# A nanobody on an acidic helical face of a dehydrogenase

The target is a dehydrogenase, possibly one domain of it: MSTDPRVALSVLISCLEEHLSAVAANRGARDASVSAAFLAVADSYEEYEDALYESYAEFLPLTVADEDDDDDPYDPDGLNDGGGN

The starting binder is a nanobody of 124 residues: QVQLQESGGGLVQAGGSLRLSCAASGRTDGLRKMGWFRQAPGKEREFVAAVNLKGGTTYYADSVKGRFTISRDNAKNTVFLQMNSLKPEDTAVYYCAGRVLTLSSEFRGWREYWGKGTQVTVSS

Predicted structure:
Amino acid sequence: MSTDPRVALSVLISCLEEHLSAVAANRGARDASVSAAFLAVADSYEEYEDALYESYAEFLPLTVADEDDDDDPYDPDGLNDGGGN
Amino acid sequence: QVQLQESGGGLVQAGGSLRLSCAASGRTDGLRKMGWFRQAPGKEREFVAAVNLKGGTTYYADSVKGRFTISRDNAKNTVFLQMNSLKPEDTAVYYCAGRVLTLSSEFRGWREYWGKGTQVTVSS
Repeated sequence: MSTDPRVALSVLISCLEEHLSAVAANRGARDASVSAAFLAVADSYEEYEDALYESYAEFLPLTVADEDDDDDPYDPDGLNDGGGN
Repeated sequence: QVQLQESGGGLVQAGGSLRLSCAASGRTDGLRKMGWFRQAPGKEREFVAAVNLKGGTTYYADSVKGRFTISRDNAKNTVFLQMNSLKPEDTAVYYCAGRVLTLSSEFRGWREYWGKGTQVTVSS
């Protein structure tokens, strides 16, 4: 089922605002309300990502590549070269 | 940490088919998306296909649309890439990738994990 990208974007924006509010009121970064708001941002981001692709064949940026081995020009992104076989 | 293991690569004649598999193991509780990238010698790694593991939305690069199909077995954290009507330009190392949402007291965010790759060679 296709979600309108405008609707999905509106939900993401609301989730971001709620996350900021939870952080600002927060009694610790591990507060359950902050964690729940963080998950809602992640979920709504993915829904917007899917909606954008379904409607326009357009992508959003993915998370930065693996933190410890992406600089090897011989083995990009930390994978062995043709050694998958 | 998540480990991704590809299988199913090999040598095939143009017009043929191959089916790649990628199994995720380890700490897979935050795994949200899996997909395939490929890299031919001397070229940059390029996106091939992906699937959202929650809603099932599938993504394809224009160059493979209509020929390749990504599918999943959520019970086993495994995705498959059915590659039909293969062409010599599909020759590459195919990498499985997984996107994981981590929610721990030490880190919150997305992480990407990559398999070691499997060679696909399409001869004319």

The site is a largely helical surface, with hydrophobic Phe38, Leu39 and Ala42 followed by acidic Asp43, Glu46, Glu49, Asp50 and Glu54. All three binder loops, CDR1 to CDR3, reach it. Numbering is sequential along each chain and follows no antibody scheme.

All structures and binding effects here are computed; none is measured. Each step modifies the parent, the best design so far, and only a variant that outranks the parent replaces it.

## CDR1 and the hydrophobic patch

Step 1. With Arg32Tyr and Leu101Ile, the binder likely ranks below the parent. In the parent, Arg32 in CDR1 forms salt bridges with target Asp43 and Glu46, and Leu101 in CDR3 rests on target Ala42. The variant has no reliable pose, and either the lost charge or the altered branching could be responsible.

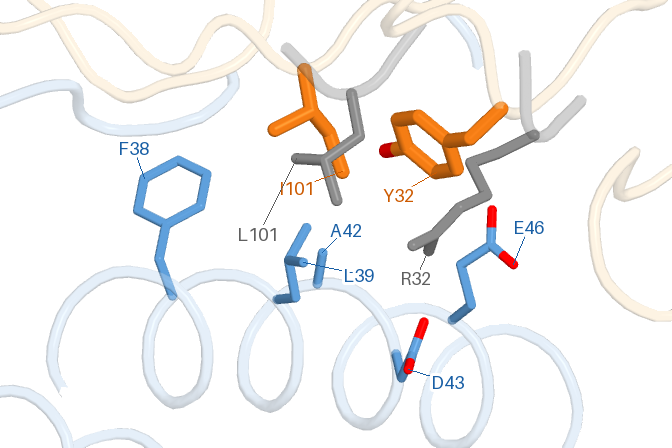
Arg32Tyr and Leu101Ile near target Ala42, Asp43 and Glu46, with old side chains gray, new ones orange and target residues blue. The close-ups each come from a single predicted structure, whose polar contacts are dashed; the text goes by what most predictions agree on, which may be fewer bonds.

Step 2. For the Arg32Phe and Ser105Glu variant, binding probably deteriorates. No dependable pose emerges. Binder Ser105 only grazes target Arg30, so suspicion falls on phenylalanine, which cannot replace the arginine's salt bridges.

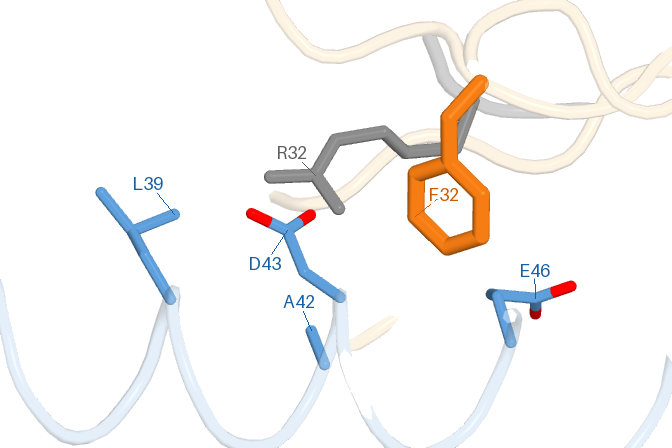
Arg32Phe near target Asp43 and Glu46.

Step 3. Leu101His with Leu103Tyr is predicted to destabilize the complex. The parent's two leucines cover target Phe38, Leu39 and Ala42. More polar rings may suit this patch poorly, but the model cannot place the variant with confidence.

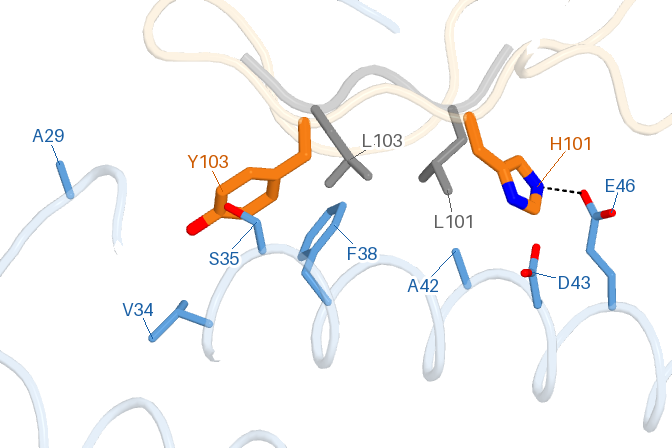
Leu101His and Leu103Tyr near target Phe38 and Ala42.

## The aromatic contacts and their neighbors

Step 4. With Thr57Val and Trp110Tyr, the binder likely ranks above the parent, and both are kept. In CDR2, Val57 preserves threonine's packing on target Asp50 and Glu54 without its hydrogen bond to Glu54. In CDR3, Trp110 lies on target Ala42, Tyr45 and Glu46. In the shifted pose, Tyr110 instead hydrogen-bonds to Glu46, packs on Glu46, Leu62 and Val64, and pairs backbones with target Ala65. Either substitution could supply the gain.

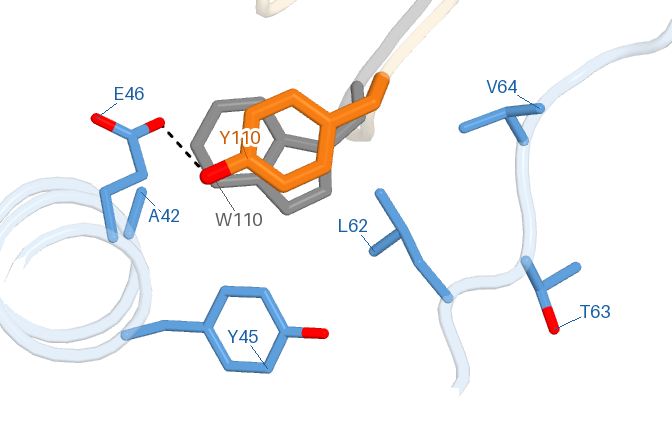
Trp110Tyr near target Tyr45, Glu46, Leu62 and Val64.

Step 5. For Tyr59Trp with Tyr110Phe, binding probably weakens. The parent's Tyr59 hydrogen-bonds to target Asp50 and packs on Tyr53, while its Tyr110 bonds to target Glu46. Both hydroxyls disappear, which may explain why no convincing pose remains.

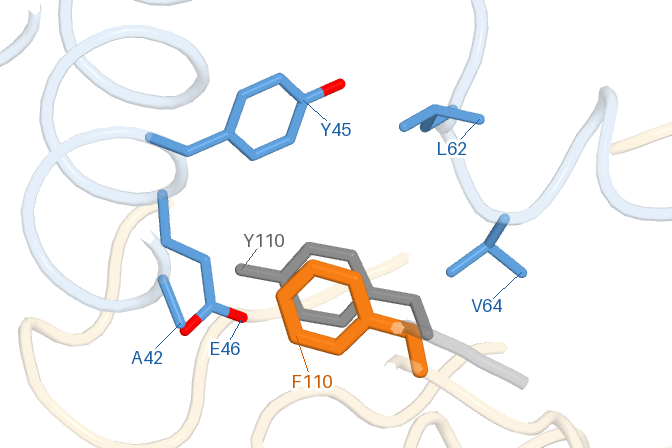
Tyr110Phe near target Tyr45 and Glu46.

Step 6. Glu106Asn with Arg108His is predicted to stabilize the complex, and both carry forward. Binder Arg108 bonds to the backbone of target Ala29 and touches Phe38; His108 nestles against Arg30, Val34, Ser35 and Phe38, with a hydrogen bond to Ser35. Binder Asn106 brushes target Arg30, where glutamate has no steady contact. As the pose moves, binder Phe47 and Tyr59 meet target Phe59, and Tyr59 bonds to the backbone of target Glu49. Broader packing plausibly helps, though neither substitution is tested alone.

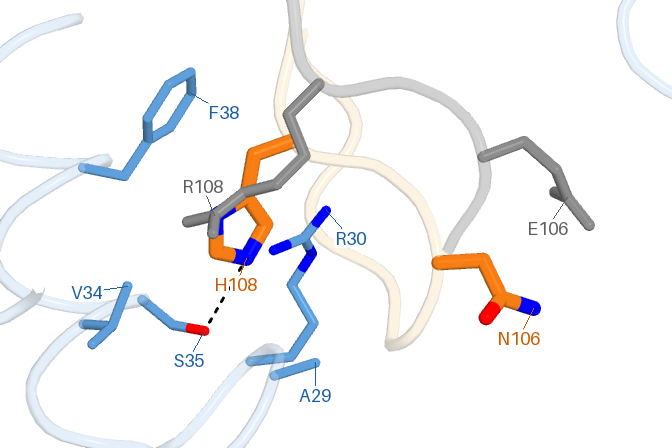
Arg108His and Glu106Asn near target Arg30, Val34, Ser35 and Phe38.

Step 7. With Arg99His and Ser104Arg, the binder likely ranks far below the parent. The pose becomes uncertain. Histidine, shorter and mostly neutral, is a poor replacement for binder Arg99 in its salt bridge to target Glu49. Binder Arg104 might also repel target Arg30, which the serine skims.

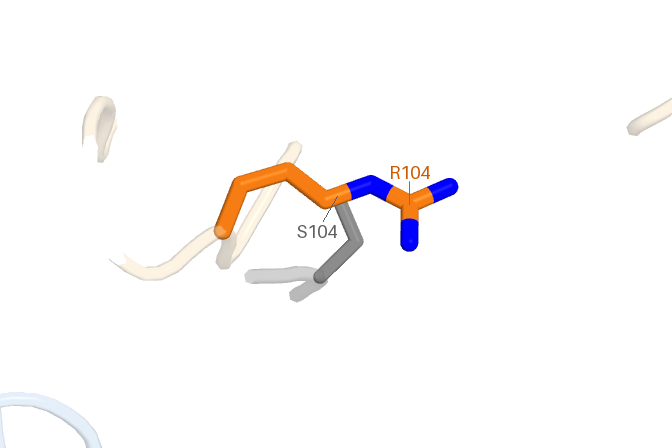
Ser104Arg, with no target residue close enough to be drawn.

## CDR2 and the acidic helix

Step 8. For the Tyr59Thr variant, binding probably deteriorates sharply. Binder Tyr59 hydrogen-bonds to target Asp50 and the backbones of Glu49 and Asp50, while packing on Glu49, Tyr53 and Phe59. Threonine yields no credible pose, suggesting that a hydroxyl without the ring's reach and surface is insufficient.

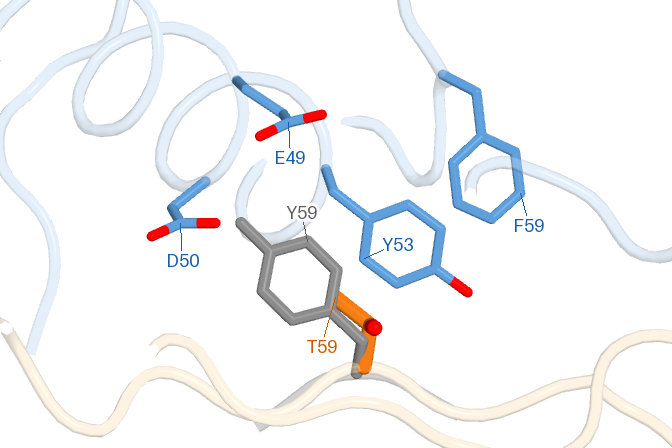
Tyr59Thr near target Glu49, Asp50, Tyr53 and Phe59.

Step 9. Val57Gly with Ser105Thr is expected to destabilize the complex. Glycine gives up valine's packing on target Asp50 and Glu54, and threonine loses serine's faint contact with target Arg30. The binder shifts, gaining a salt bridge from its Lys54 to target Asp43 but losing the bond from its Tyr59 to the target Glu49 backbone.

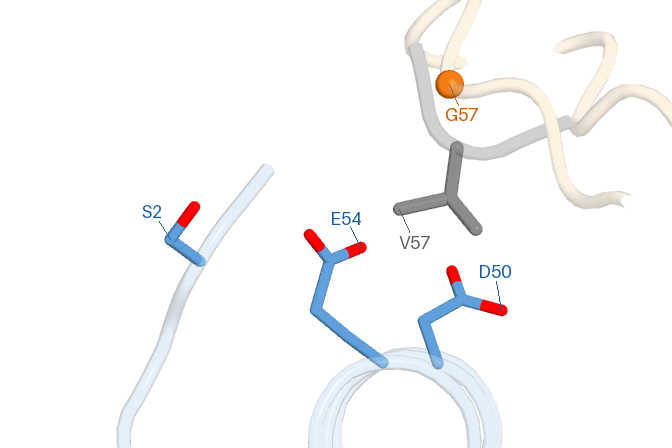
Val57Gly near target Asp50 and Glu54.

Step 10. With Val57Arg and Asn106His, the binder likely falls below the parent. Arg57 trades valine's packing for a salt bridge to target Asp50 and a bond to the target Met1 backbone; His106, like asparagine, hardly meets target Arg30. In the altered pose, binder Tyr59 loses both bonds to the target backbone and binder Asn52 stops packing on Asp50. The new ion pair may cost more than it returns.

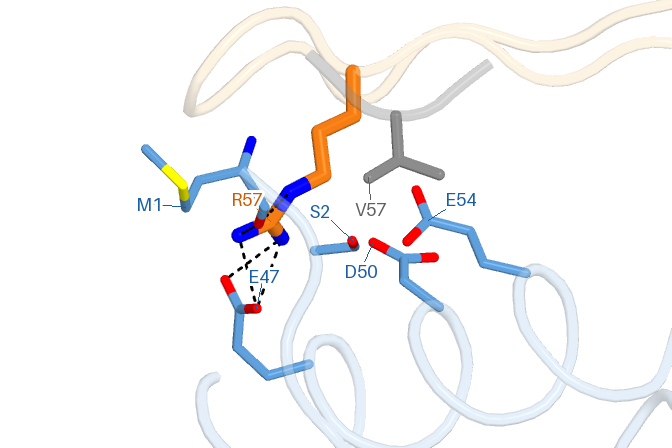
Val57Arg near target Met1, Asp50 and Glu54.

## The center and edges of CDR3

Step 11. For the Leu101Arg variant, binding probably suffers severely. Binder Leu101 sits on target Phe38 and Ala42, and arginine leaves no trustworthy pose. Despite the acids nearby, this spot appears to need nonpolar packing of a particular shape, since the isoleucine and histidine variants also fare poorly.

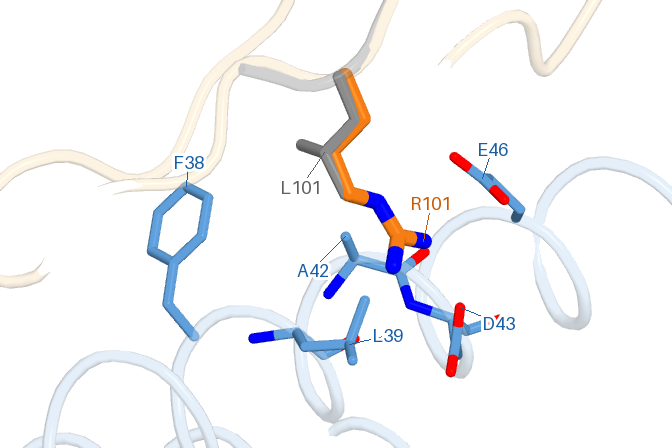
Leu101Arg, laid onto the parent's pose, near target Phe38, Ala42 and Asp43.

Step 12. Ser104Asp with Glu112Met is predicted to stabilize the complex, giving a new parent. Binder Asp104, like serine, only brushes target Arg30. Met112 packs on target Val64, whereas glutamate has no steady partner, and the adjusted pose brings binder Tyr110 onto target Tyr45. Added packing or the removal of an acid near the target's acidic tail may help, but the two substitutions cannot be separated.

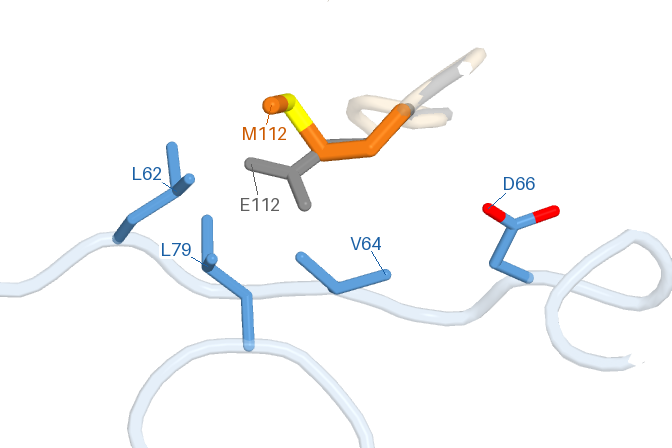
Glu112Met near target Leu62, Val64 and Asp66, with the old binder laid onto the new pose.

## The polar network across the loops

Step 13. With Arg32Asn and Asn52Ser, the binder likely ranks lower than the parent. Asn32 packs on and hydrogen-bonds to target Glu46, but both salt bridges vanish. Ser52 keeps asparagine's bond to target Asp50 without its packing. The binder moves, and its Lys33 gains a salt bridge to Asp50. This apparently does not offset the losses, which include binder Tyr59's bond to the Asp50 backbone and binder His108's packing on target Val34 and bond to Ser35.

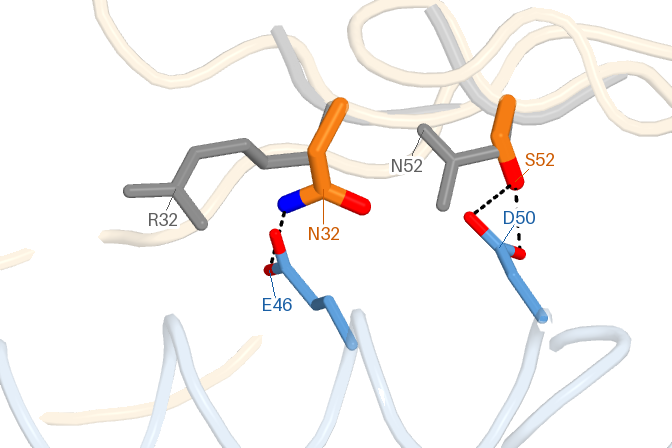
Arg32Asn and Asn52Ser near target Glu46 and Asp50, with the old binder laid onto the new pose.

Step 14. For Val57Lys with Met112Lys, binding probably declines. Lys57 still packs on target Asp50 and now forms a salt bridge with Glu54. Lys112 leaves target Val64 for Ala65 and Asp66, pairing with Asp66 and Asp68, while binder Arg99 reaches Val64 in the shifted pose. The contacts do not explain the decline, though exposed salt bridges often contribute little.

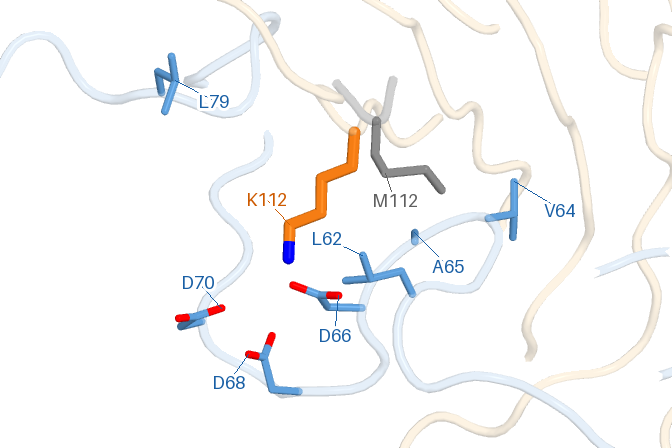
Met112Lys near target Val64, Ala65, Asp66 and Asp68.

Step 15. Val57Ile with Tyr59Asp is predicted to destabilize the complex greatly. No reliable pose is found. Isoleucine only modestly enlarges the side chain lying on target Asp50 and Glu54. Aspartate is the likelier cause, removing the ring from target Tyr53 and Phe59 and placing an acid beside acids.

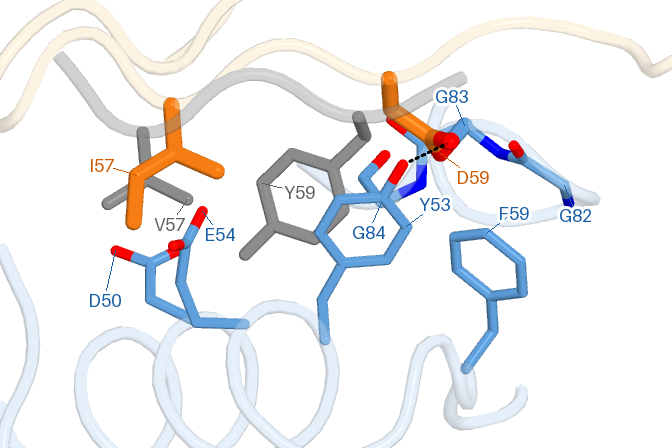
Tyr59Asp and Val57Ile near target Asp50, Tyr53, Glu54 and Phe59.

Step 16. With Tyr59Phe and Tyr110Asp, the binder likely ranks far beneath the parent. The model cannot settle on a pose. At binder position 59 the ring survives without the hydroxyl that can bond to target Asp50. At 110, a negative charge replaces the ring against target Tyr45 and Glu46. Either could be damaging.

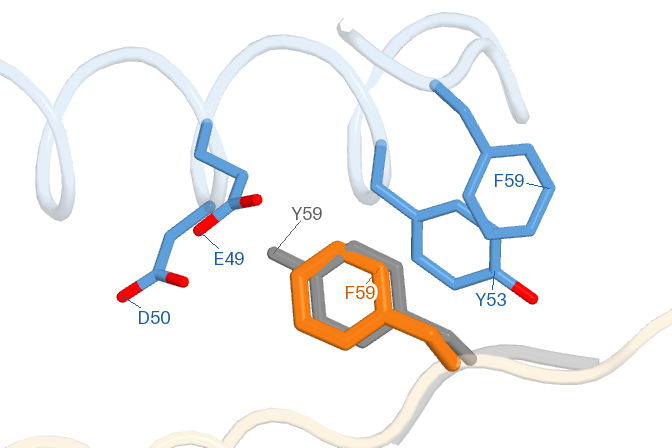
Tyr59Phe near target Glu49, Asp50, Tyr53 and Phe59.

Step 17. For the Arg32Lys variant, binding probably deteriorates greatly. Lysine still packs on target Glu46 but forms neither salt bridge, and the displaced binder loses its His108 contacts with target Val34 and Ser35. Charge alone seems insufficient: arginine's broad guanidinium group may be needed to span target Asp43 and Glu46.

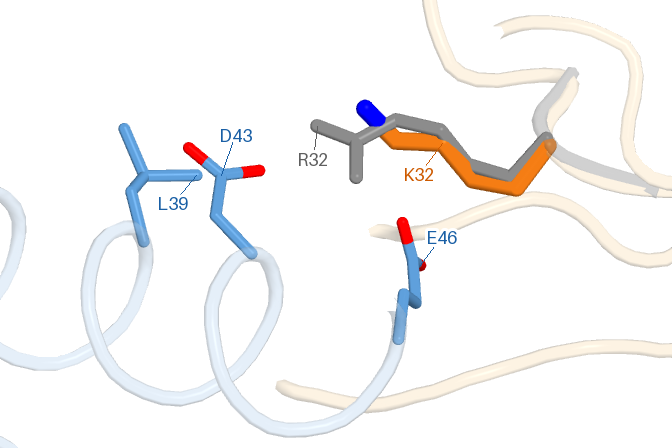
Arg32Lys near target Asp43 and Glu46.

Step 18. Arg99Lys with Leu103Asp is expected to destabilize the complex. Binder Arg99 pairs with target Glu49 and packs on Leu62, whereas lysine scarcely reaches Glu49. Binder Asp103 gains a salt bridge to target Arg30 and still touches Phe38, but abandons Leu39. The pose shifts, and binder His108 again leaves target Val34 and Ser35.

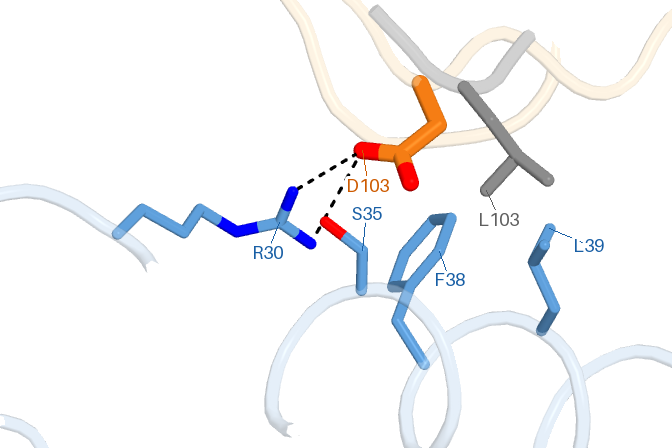
Leu103Asp near target Arg30, Phe38 and Leu39.

Step 19. With Gly55Ser, the binder likely ranks above the parent, and the substitution is kept. Glycine in CDR2 makes no steady contact, while serine hydrogen-bonds to target Asp50 as the pose adjusts. A small donor apparently fits alongside binder Asn52 and Tyr59, which bond to the same residue.

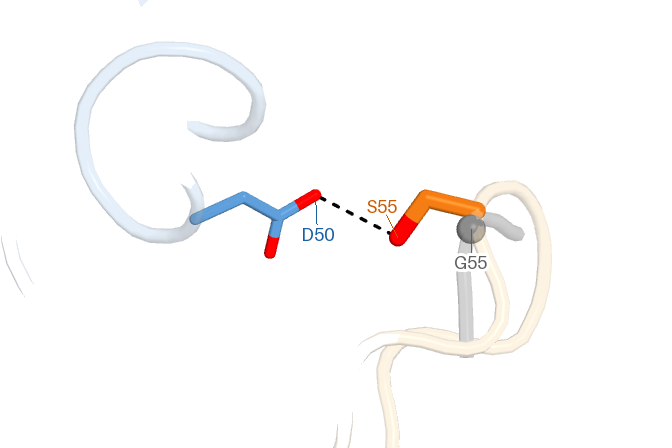
Gly55Ser near target Asp50.

## What the surface favors

The best design overall carries Gly55Ser, Thr57Val, Ser104Asp, Glu106Asn, Arg108His, Trp110Tyr and Glu112Met: QVQLQESGGGLVQAGGSLRLSCAASGRTDGLRKMGWFRQAPGKEREFVAAVNLKSGVTYYADSVKGRFTISRDNAKNTVFLQMNSLKPEDTAVYYCAGRVLTLDSNFHGYRMYWGKGTQVTVSS

It is predicted to bind far better than the starting nanobody, with moderate confidence in the modelled interface.

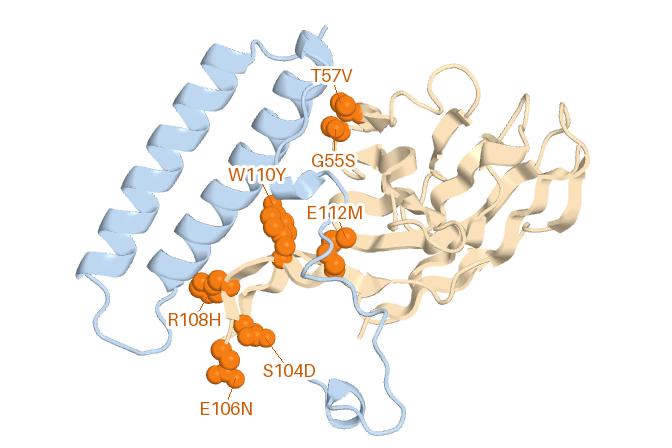
The final complex, with the target pale blue, the binder pale orange and side chains that differ from the start as orange spheres.

The predictions favor arginine at binder position 32 to span target Asp43 and Glu46, with binder Arg99 and Lys33 facing target Glu49. Around target Asp50 they favor neutral donors, the binder's Asn52, Ser55 and Tyr59, with compact Val57 alongside. Binder Tyr59 also lays its ring on target Tyr53 and Phe59, and binder Tyr110 similarly combines packing on target Tyr45 with a bond to Glu46.

Around target Phe38, the predictions favor leucines at binder positions 101 and 103 and histidine at 108. Support is firmest for binder Arg32, Tyr59 and Leu101, where single substitutions are very costly. It is weaker for binder Met112, whose contact with target Val64 is not evident in the final model.

The changes to avoid, on these predictions, are shortening the bridging arginines, replacing either tyrosine, and trading nonpolar packing for charge, even where a new salt bridge forms.